The target was a DUF2442 domain-containing protein from Lentzea albidocapillata, possibly a single domain of the full protein. Its site was mostly helical, with aromatic and aliphatic side chains lying between acidic and basic residues. The binder was a 121-residue nanobody, numbered sequentially along its chain. All structures and binding effects were computed, and none was measured.

Target sequence: MTSAQETTNQPQQRRRIECKDALGRARTLEVFLNDEGRLCLSVPVGGSAQLDWFDVDVLSAYVDVLRRQMPGTGAW

Starting nanobody: QVQLVESGGGLVQPGGSLRLSCAASGITGEILLMGWYRQAPGKQRELVARSSPGGYTKYADSVKGRFTISRDNDKSTVYLQMNSLKPEDTAVYYCNIAYYDDGTGTYDDSWGQGTQVTVSS

Predicted starting complex, target first:
């Protein structure tokens, strides 16, 4: 079971989302902004993160929140 | 300053129903996840149900088909409709929200104080 709370020991911008890797094992996907203000996804070993609709919805919400902080939002 | 107030718990006979409510106040940002957990005496707190921002849900296997989570984003409130209650459902039920705090720019979560649900014959 994973919630946004499980990533609180990371920089405040890192959020963790439940997923499965290519072998179907329970893993996490991390979402954050790097020092250059780019949105990054840290995927499980093997390079695959498989999300169900619940976790897609969670990812979408985290992306929306982080996008507001990216360079160029409202600064074109 | 975020406060969660649970209500709706109580004593009920097996097969009965209860509806739990959890109202959040003091949120300065977006509520992302809302859910219900429970803890029976001598046991670890366990997930009962969670609701995503778009209304997708996940349930513990033990409550599927009997419990229904719903949320009212306008009222910052999450509900748990509990039907066909069993003695095994006896526990303190806690609501949990995960939210993004615009004021601090951080993700955080909050827990309620809990509401007792007792199912006994």
């Amino acid at each position: 079971m994973t919630s946004a709370q499980e990533t609180t020991n990371q920089p405040q911008q890192r959020r963790r989302i439940e997923c499965k890797d290519a072998l179907g094992r329970a893993r996490t996907l991390e979402v954050f902004l790097n020092d250059e203000g780019r949105l990054c996804l840290s995927v499980p070993v093997g390079g695959s993160a498989q999300l169900d609709w619940f976790d897609v919805d969670v990812l979408s919400a985290y992306v929306d929140v982080l996008r507001r902080q990216m360079p160029g939002t409202g600064a074109w | 300053q975020v406060q969660l107030v649970e209500s709706g718990g109580g004593l009920v006979q097996p097969g009965g129903s209860l509806r739990l409510s959890c109202a959040a106040s003091g949120i300065t940002g977006e509520i992302l996840l809302m859910g219900w957990y429970r803890q029976a005496p001598g046991k670890q707190r366990e997930l009962v149900a969670r609701s995503s921002p778009g209304g997708y849900t996940k349930y513990a296997d033990s409550v599927k088909g009997r419990f229904t989570i719903s949320r009212d984003n306008d009222k910052s409130t999450v509900y748990l409709q509990m039907n066909s209650l069993k003695p095994e459902d006896t526990a303190v039920y806690y609501c949990n929200i995960a939210y993004y705090d615009d004021g601090t720019g951080t993700y955080d979560d909050s827990w309620g104080q809990g509401t007792q649900v007792t199912v006994s014959s």

In the starting model, CDR2 covered the target's W53, F54 and D57, while CDR1 and CDR3 met its Y62, V65 and nearby residues. This design served as the first lead.

## Step 1: P53V

Predicted binding worsened with P53V. The CDR2 proline had only grazed the target's D57, V58 and A61, yet the valine variant could not be placed reliably. Such light contacts did not explain the loss, so proline may have mattered for loop shape.

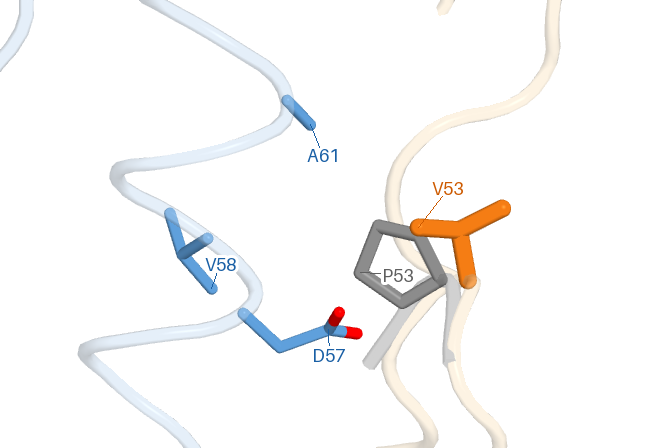
P53V near target D57, V58 and A61, with the old side chain gray, the new one orange and target residues blue. The close-ups each come from a single predicted structure, whose polar contacts are dashed; the text goes by what most predictions agree on, which may be fewer bonds.

## Step 2: T106N/Y107E

T106N/Y107E, in CDR3, left predicted binding about the same. N106 met the target's Q13, while E107 kept contact with its R15 but gave up Y62 and V65. Favorable charge near R15 and a new salt bridge from binder D102 to target R68 may have offset the lost packing. The lead was unchanged.

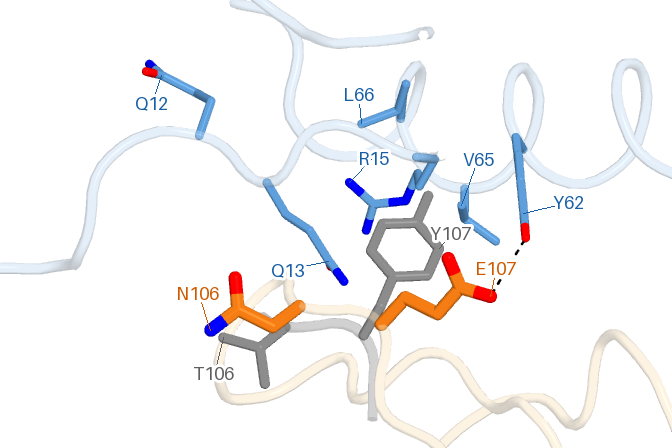
T106N/Y107E with target Q12, Q13, R15, Y62, V65 and L66.

## Step 3: Y107W

Y107W was predicted to improve binding and became the current lead. Tryptophan kept the tyrosine's contacts with target R15, Y62 and V65 and added Q13 and L66, suggesting that the larger ring filled this patch better. Binder D102 and D109 also formed salt bridges with target R68 and R15, respectively.

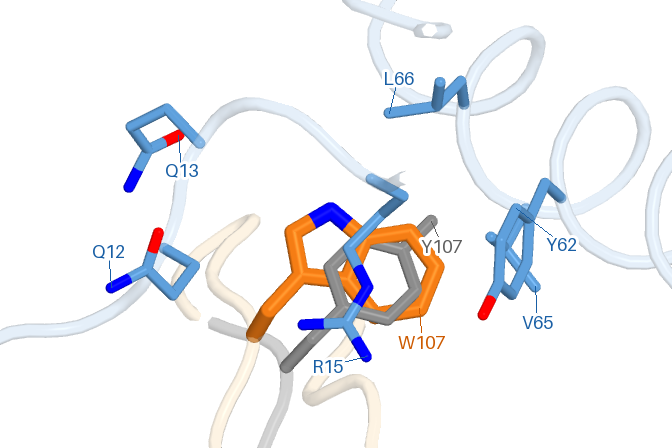
Y107W with target Q12, Q13, R15, Y62, V65 and L66.

## Step 4: E30Q/S52I

E30Q/S52I sharply diminished predicted binding, leaving no dependable model of the complex. E30 in CDR1 had formed a salt bridge with target R68, and S52 in CDR2 had sat against target F54 while hydrogen bonding to D57. Losing the charge, replacing the hydroxyl with bulk, or both could have been responsible.

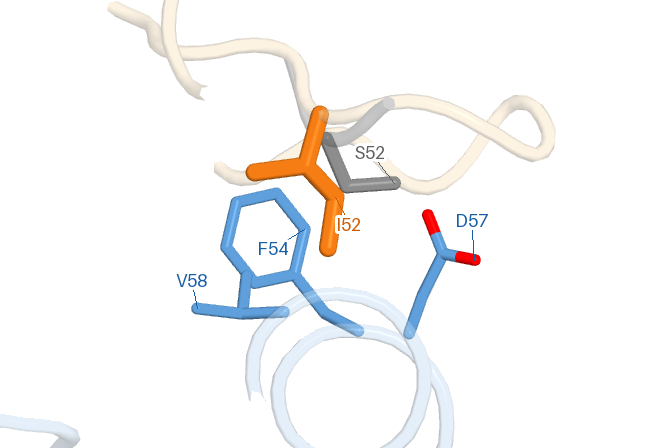
S52I, laid onto the earlier design's pose, with target F54, D57 and V58.

## Step 5: S52F/Y100W

S52F/Y100W was scored as far worse for binding than the current lead. Again the binder had no reliable placement. Y100 in CDR3 had rested on target V65, but suspicion fell on position 52, where a second bulky replacement had removed the hydroxyl that bonded to target D57.

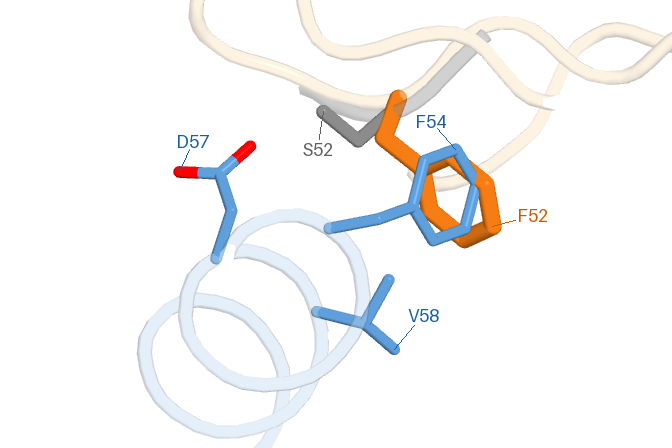
S52F, laid onto the earlier design's pose, with target F54, D57 and V58.

## Step 6: L32I/Y100W

The computed verdict on L32I/Y100W was stabilizing for binding, and both substitutions were carried forward. In CDR1, I32 kept target Y62 and exchanged V65 for A61. W100 kept target V65 and extended to Q69. A few contacts elsewhere lapsed, including binder D102's salt bridge. Neither substitution could be credited alone, but the tolerance of W100 pointed further to S52F as the earlier problem.

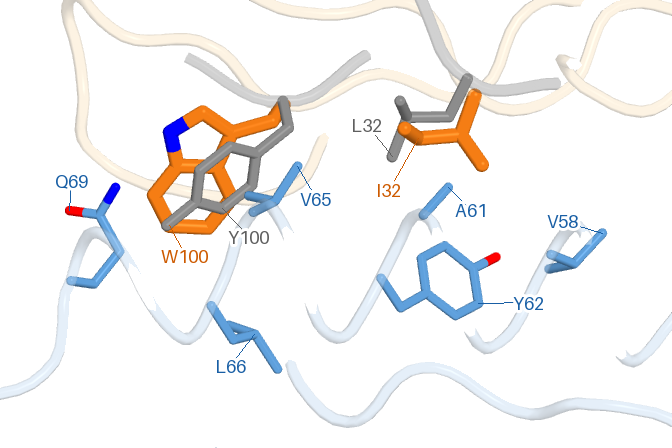
L32I/Y100W with target V58, A61, Y62, V65, L66 and Q69.

## Step 7: W107Y

Predicted binding fell steeply with the reversion W107Y. Tyrosine still reached target Q13, R15, Y62 and L66 and hydrogen bonded to the Y62 backbone. However, it lost V65 and the backbone hydrogen bond that W107 had made to Q13. The smaller ring apparently spanned the patch less well.

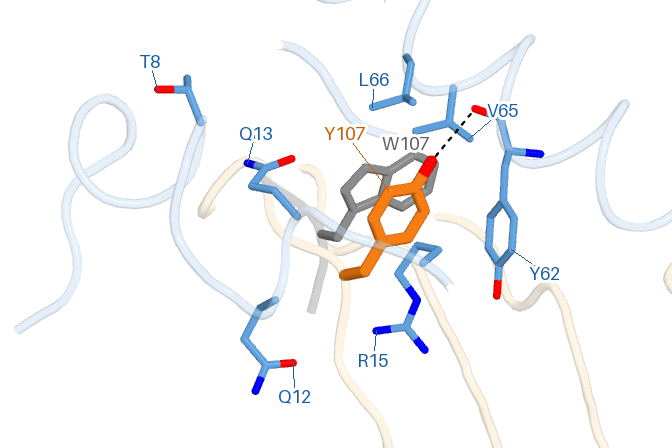
W107Y with target T8, Q12, Q13, R15, Y62, V65 and L66.

## Step 8: W107P

W107P was also predicted to reduce binding greatly. Proline made no lasting contact with the target, and neighboring T106 lost target Q13. With neither a broad ring nor a backbone NH, proline probably could not replace the packing or support the same loop geometry.

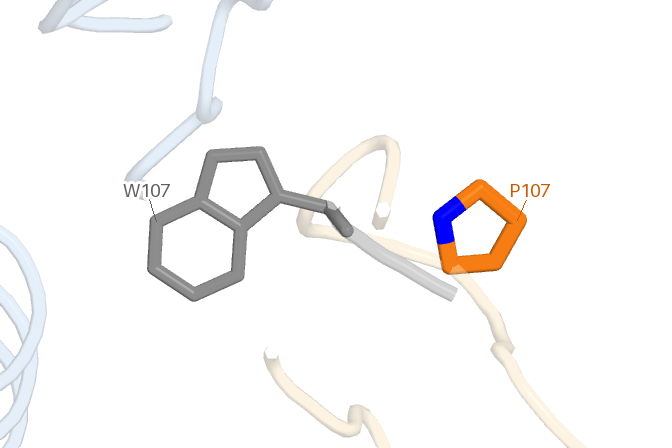
W107P, with the old binder laid onto the new pose and no target residue close enough to draw.

## Step 9: A98D/D108E

A98D/D108E enhanced predicted binding and became the current lead. Neither CDR3 position had touched the target consistently. D98 now formed a salt bridge with target R15 and a hydrogen bond to Y62, while E108 only brushed R15. Binder W100 also reached target T8. The contacts suggested D98 contributed more, although it was not tested alone.

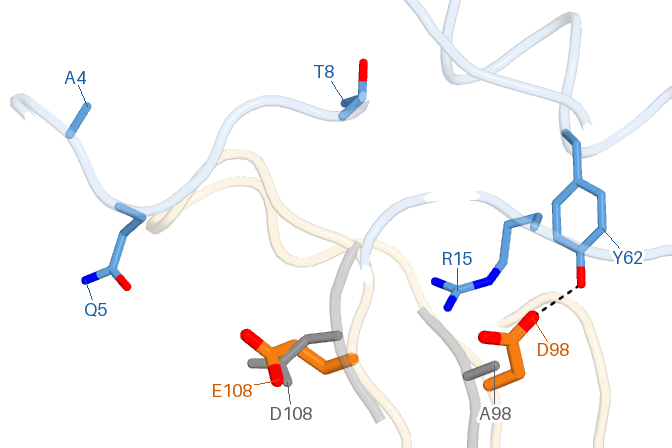
A98D/D108E with target A4, Q5, T8, R15 and Y62.

## Step 10: W100L/G105I

W100L/G105I was computed to bind far worse than the current lead. W100 had spanned target T8, V65, L66 and Q69, whereas leucine retained only V65. I105 touched target Q69 where glycine had made no steady contact. The shrunken footprint at 100 was a plausible cause, but a penalty from I105 could not be excluded.

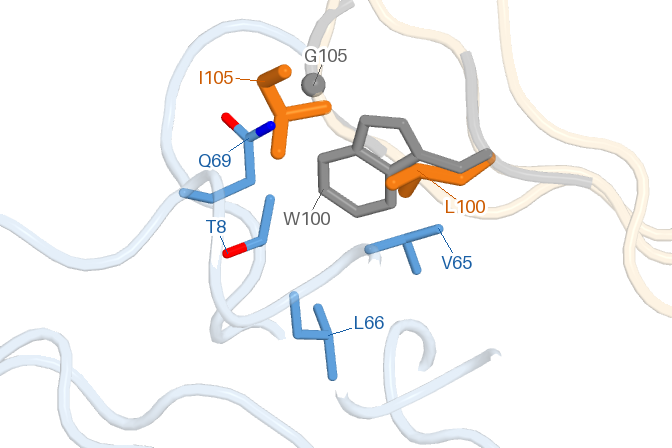
W100L/G105I with target T8, V65, L66 and Q69.

## Step 11: I32L/W107F

I32L/W107F came out as destabilizing for predicted binding. L32 lost target A61. F107 kept the tryptophan's packing partners, added target Q12 and R14, and made a backbone hydrogen bond with Q12 instead of Q13. Binder W100 and T106 meanwhile lost target T8 and Q13, respectively. The wider reach at 107 brought no net gain, and the contacts did not single out either substitution.

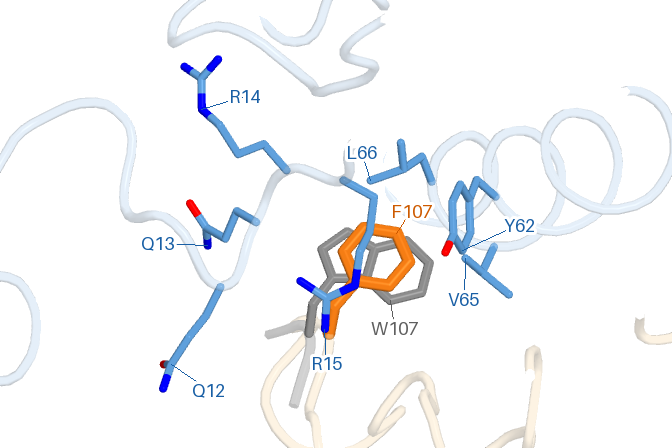
W107F with target Q12, Q13, R14, R15, Y62, V65 and L66.

## Step 12: Y56H/W107R

Predicted binding worsened greatly with Y56H/W107R, and the pose shifted. H56 in CDR2 kept target W53 and F54 but lost D57. R107 abandoned the hydrophobic patch and put a positive charge beside target R15. Repulsion and lost packing probably both counted, with an unknown share from Y56H.

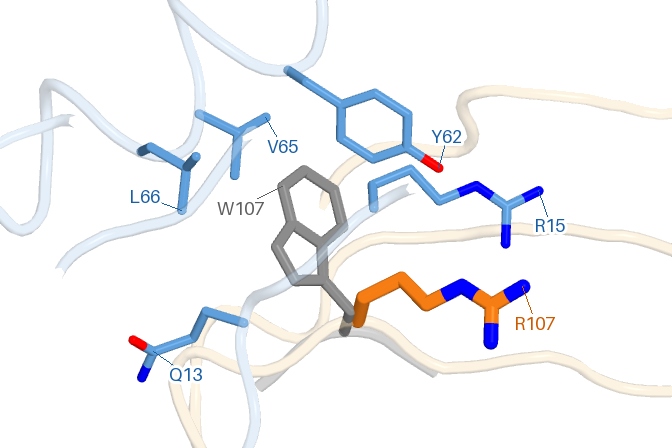
W107R with target Q13, R15, Y62, V65 and L66.

## Step 13: L33I/G105L

L33I/G105L improved predicted binding, and both substitutions joined the current lead. Position 33 in CDR1 moved from target F54 to V58. L105 lay against target S3 and A4, extending the interface toward the target's N-terminus. That added surface may have helped, though the two effects were not separated.

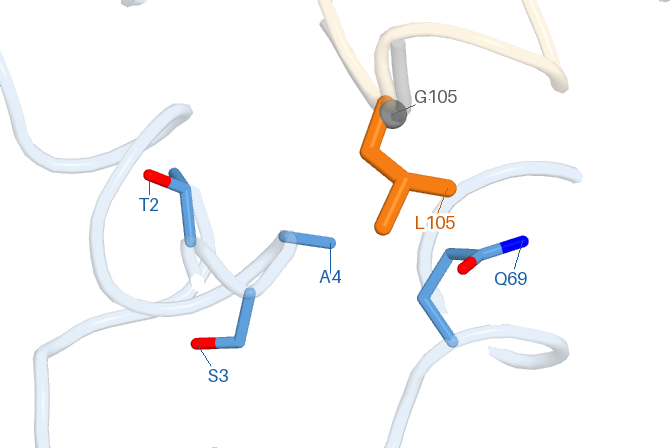
G105L with target T2, S3, A4 and Q69.

## Step 14: Y56I/K58M

Y56I/K58M diminished predicted binding. I56 kept the tyrosine's partners, target W53, F54 and D57. M58 still lay on target F54, but its neutral side chain could not make the lysine's salt bridges to target D52 and D55. Binder W100 also lost target A4, T8 and L66, so charge was only one possible cause.

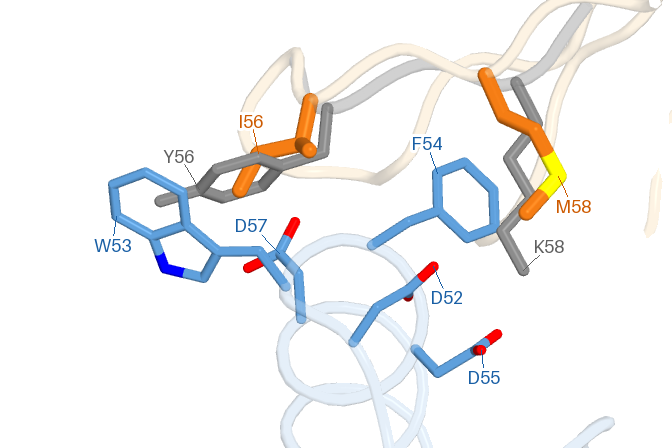
Y56I/K58M with target D52, W53, F54, D55 and D57.

## Step 15: Y56V

Y56V alone was scored as worse for binding. Valine held target W53 and F54 but lost D57, and binder W100 shed the same contacts as in the previous step. Tyrosine's broad ring may have helped seat the whole binder, which also meant that K58M need not have caused the previous loss.

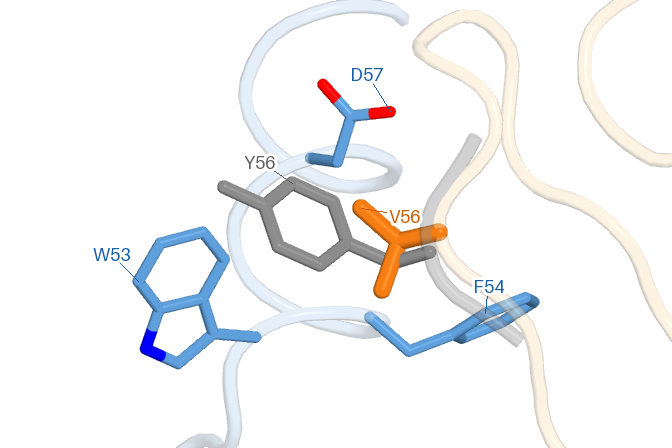
Y56V with target W53, F54 and D57.

## Step 16: G54R

G54R was roughly neutral for predicted binding and was not carried forward. This CDR2 position kept its backbone hydrogen bond to target D57. Arginine added contact with D57 but no salt bridge, while binder W100 lost target L66. The useful interaction here seemed to belong to the backbone.

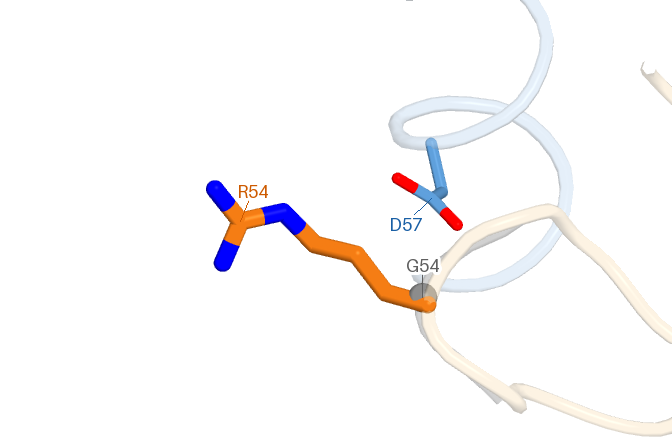
G54R with target D57.

## The resulting design

The best design came from step 13 and carried L32I/L33I/A98D/Y100W/G105L/Y107W/D108E. It was predicted to bind far better than the starting nanobody, with a confidently modelled interface.

Final nanobody: QVQLVESGGGLVQPGGSLRLSCAASGITGEIIIMGWYRQAPGKQRELVARSSPGGYTKYADSVKGRFTISRDNDKSTVYLQMNSLKPEDTAVYYCNIDYWDDGTLTWEDSWGQGTQVTVSS

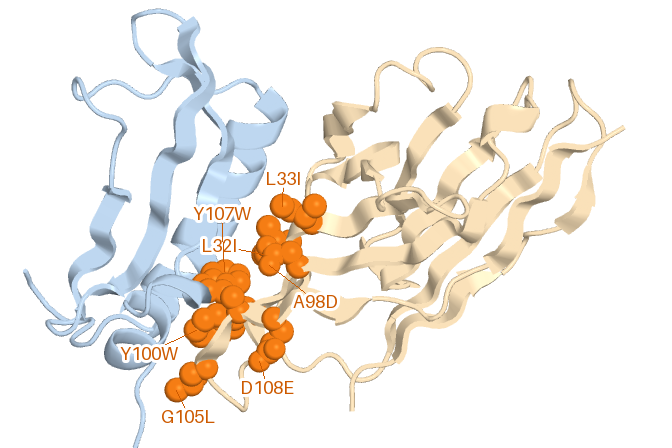
The final complex, with the target pale blue, the binder pale orange and side chains that differ from the start as orange spheres.

## What the target wants

The predictions favored large aromatic side chains from CDR3 on the target's Y62, V65 and L66 patch. W107 had the clearest support, reaching across to target Q13 and R15, while W100 linked the patch to target A4, T8 and Q69. Aliphatic I32, I33 and L105 filled the margins, and D98 supplied an acid near target R15, although only its hydrogen bond to Y62 persisted in the final model. Apart from W107, these gains came in pairs.

On the target's W53, F54 and D57, the predictions favored keeping CDR2 intact: a small hydrogen-bonding S52, P53, the backbone bond from position 54 and tyrosine at 56. Binder K58 and E30 matched the target's D52/D55 pair and R68, respectively, though neither was tested alone. The predictions argued against bulk at binder position 52, smaller side chains at 56, 100 or 107, proline at 107, and positive charge beside the target's R15.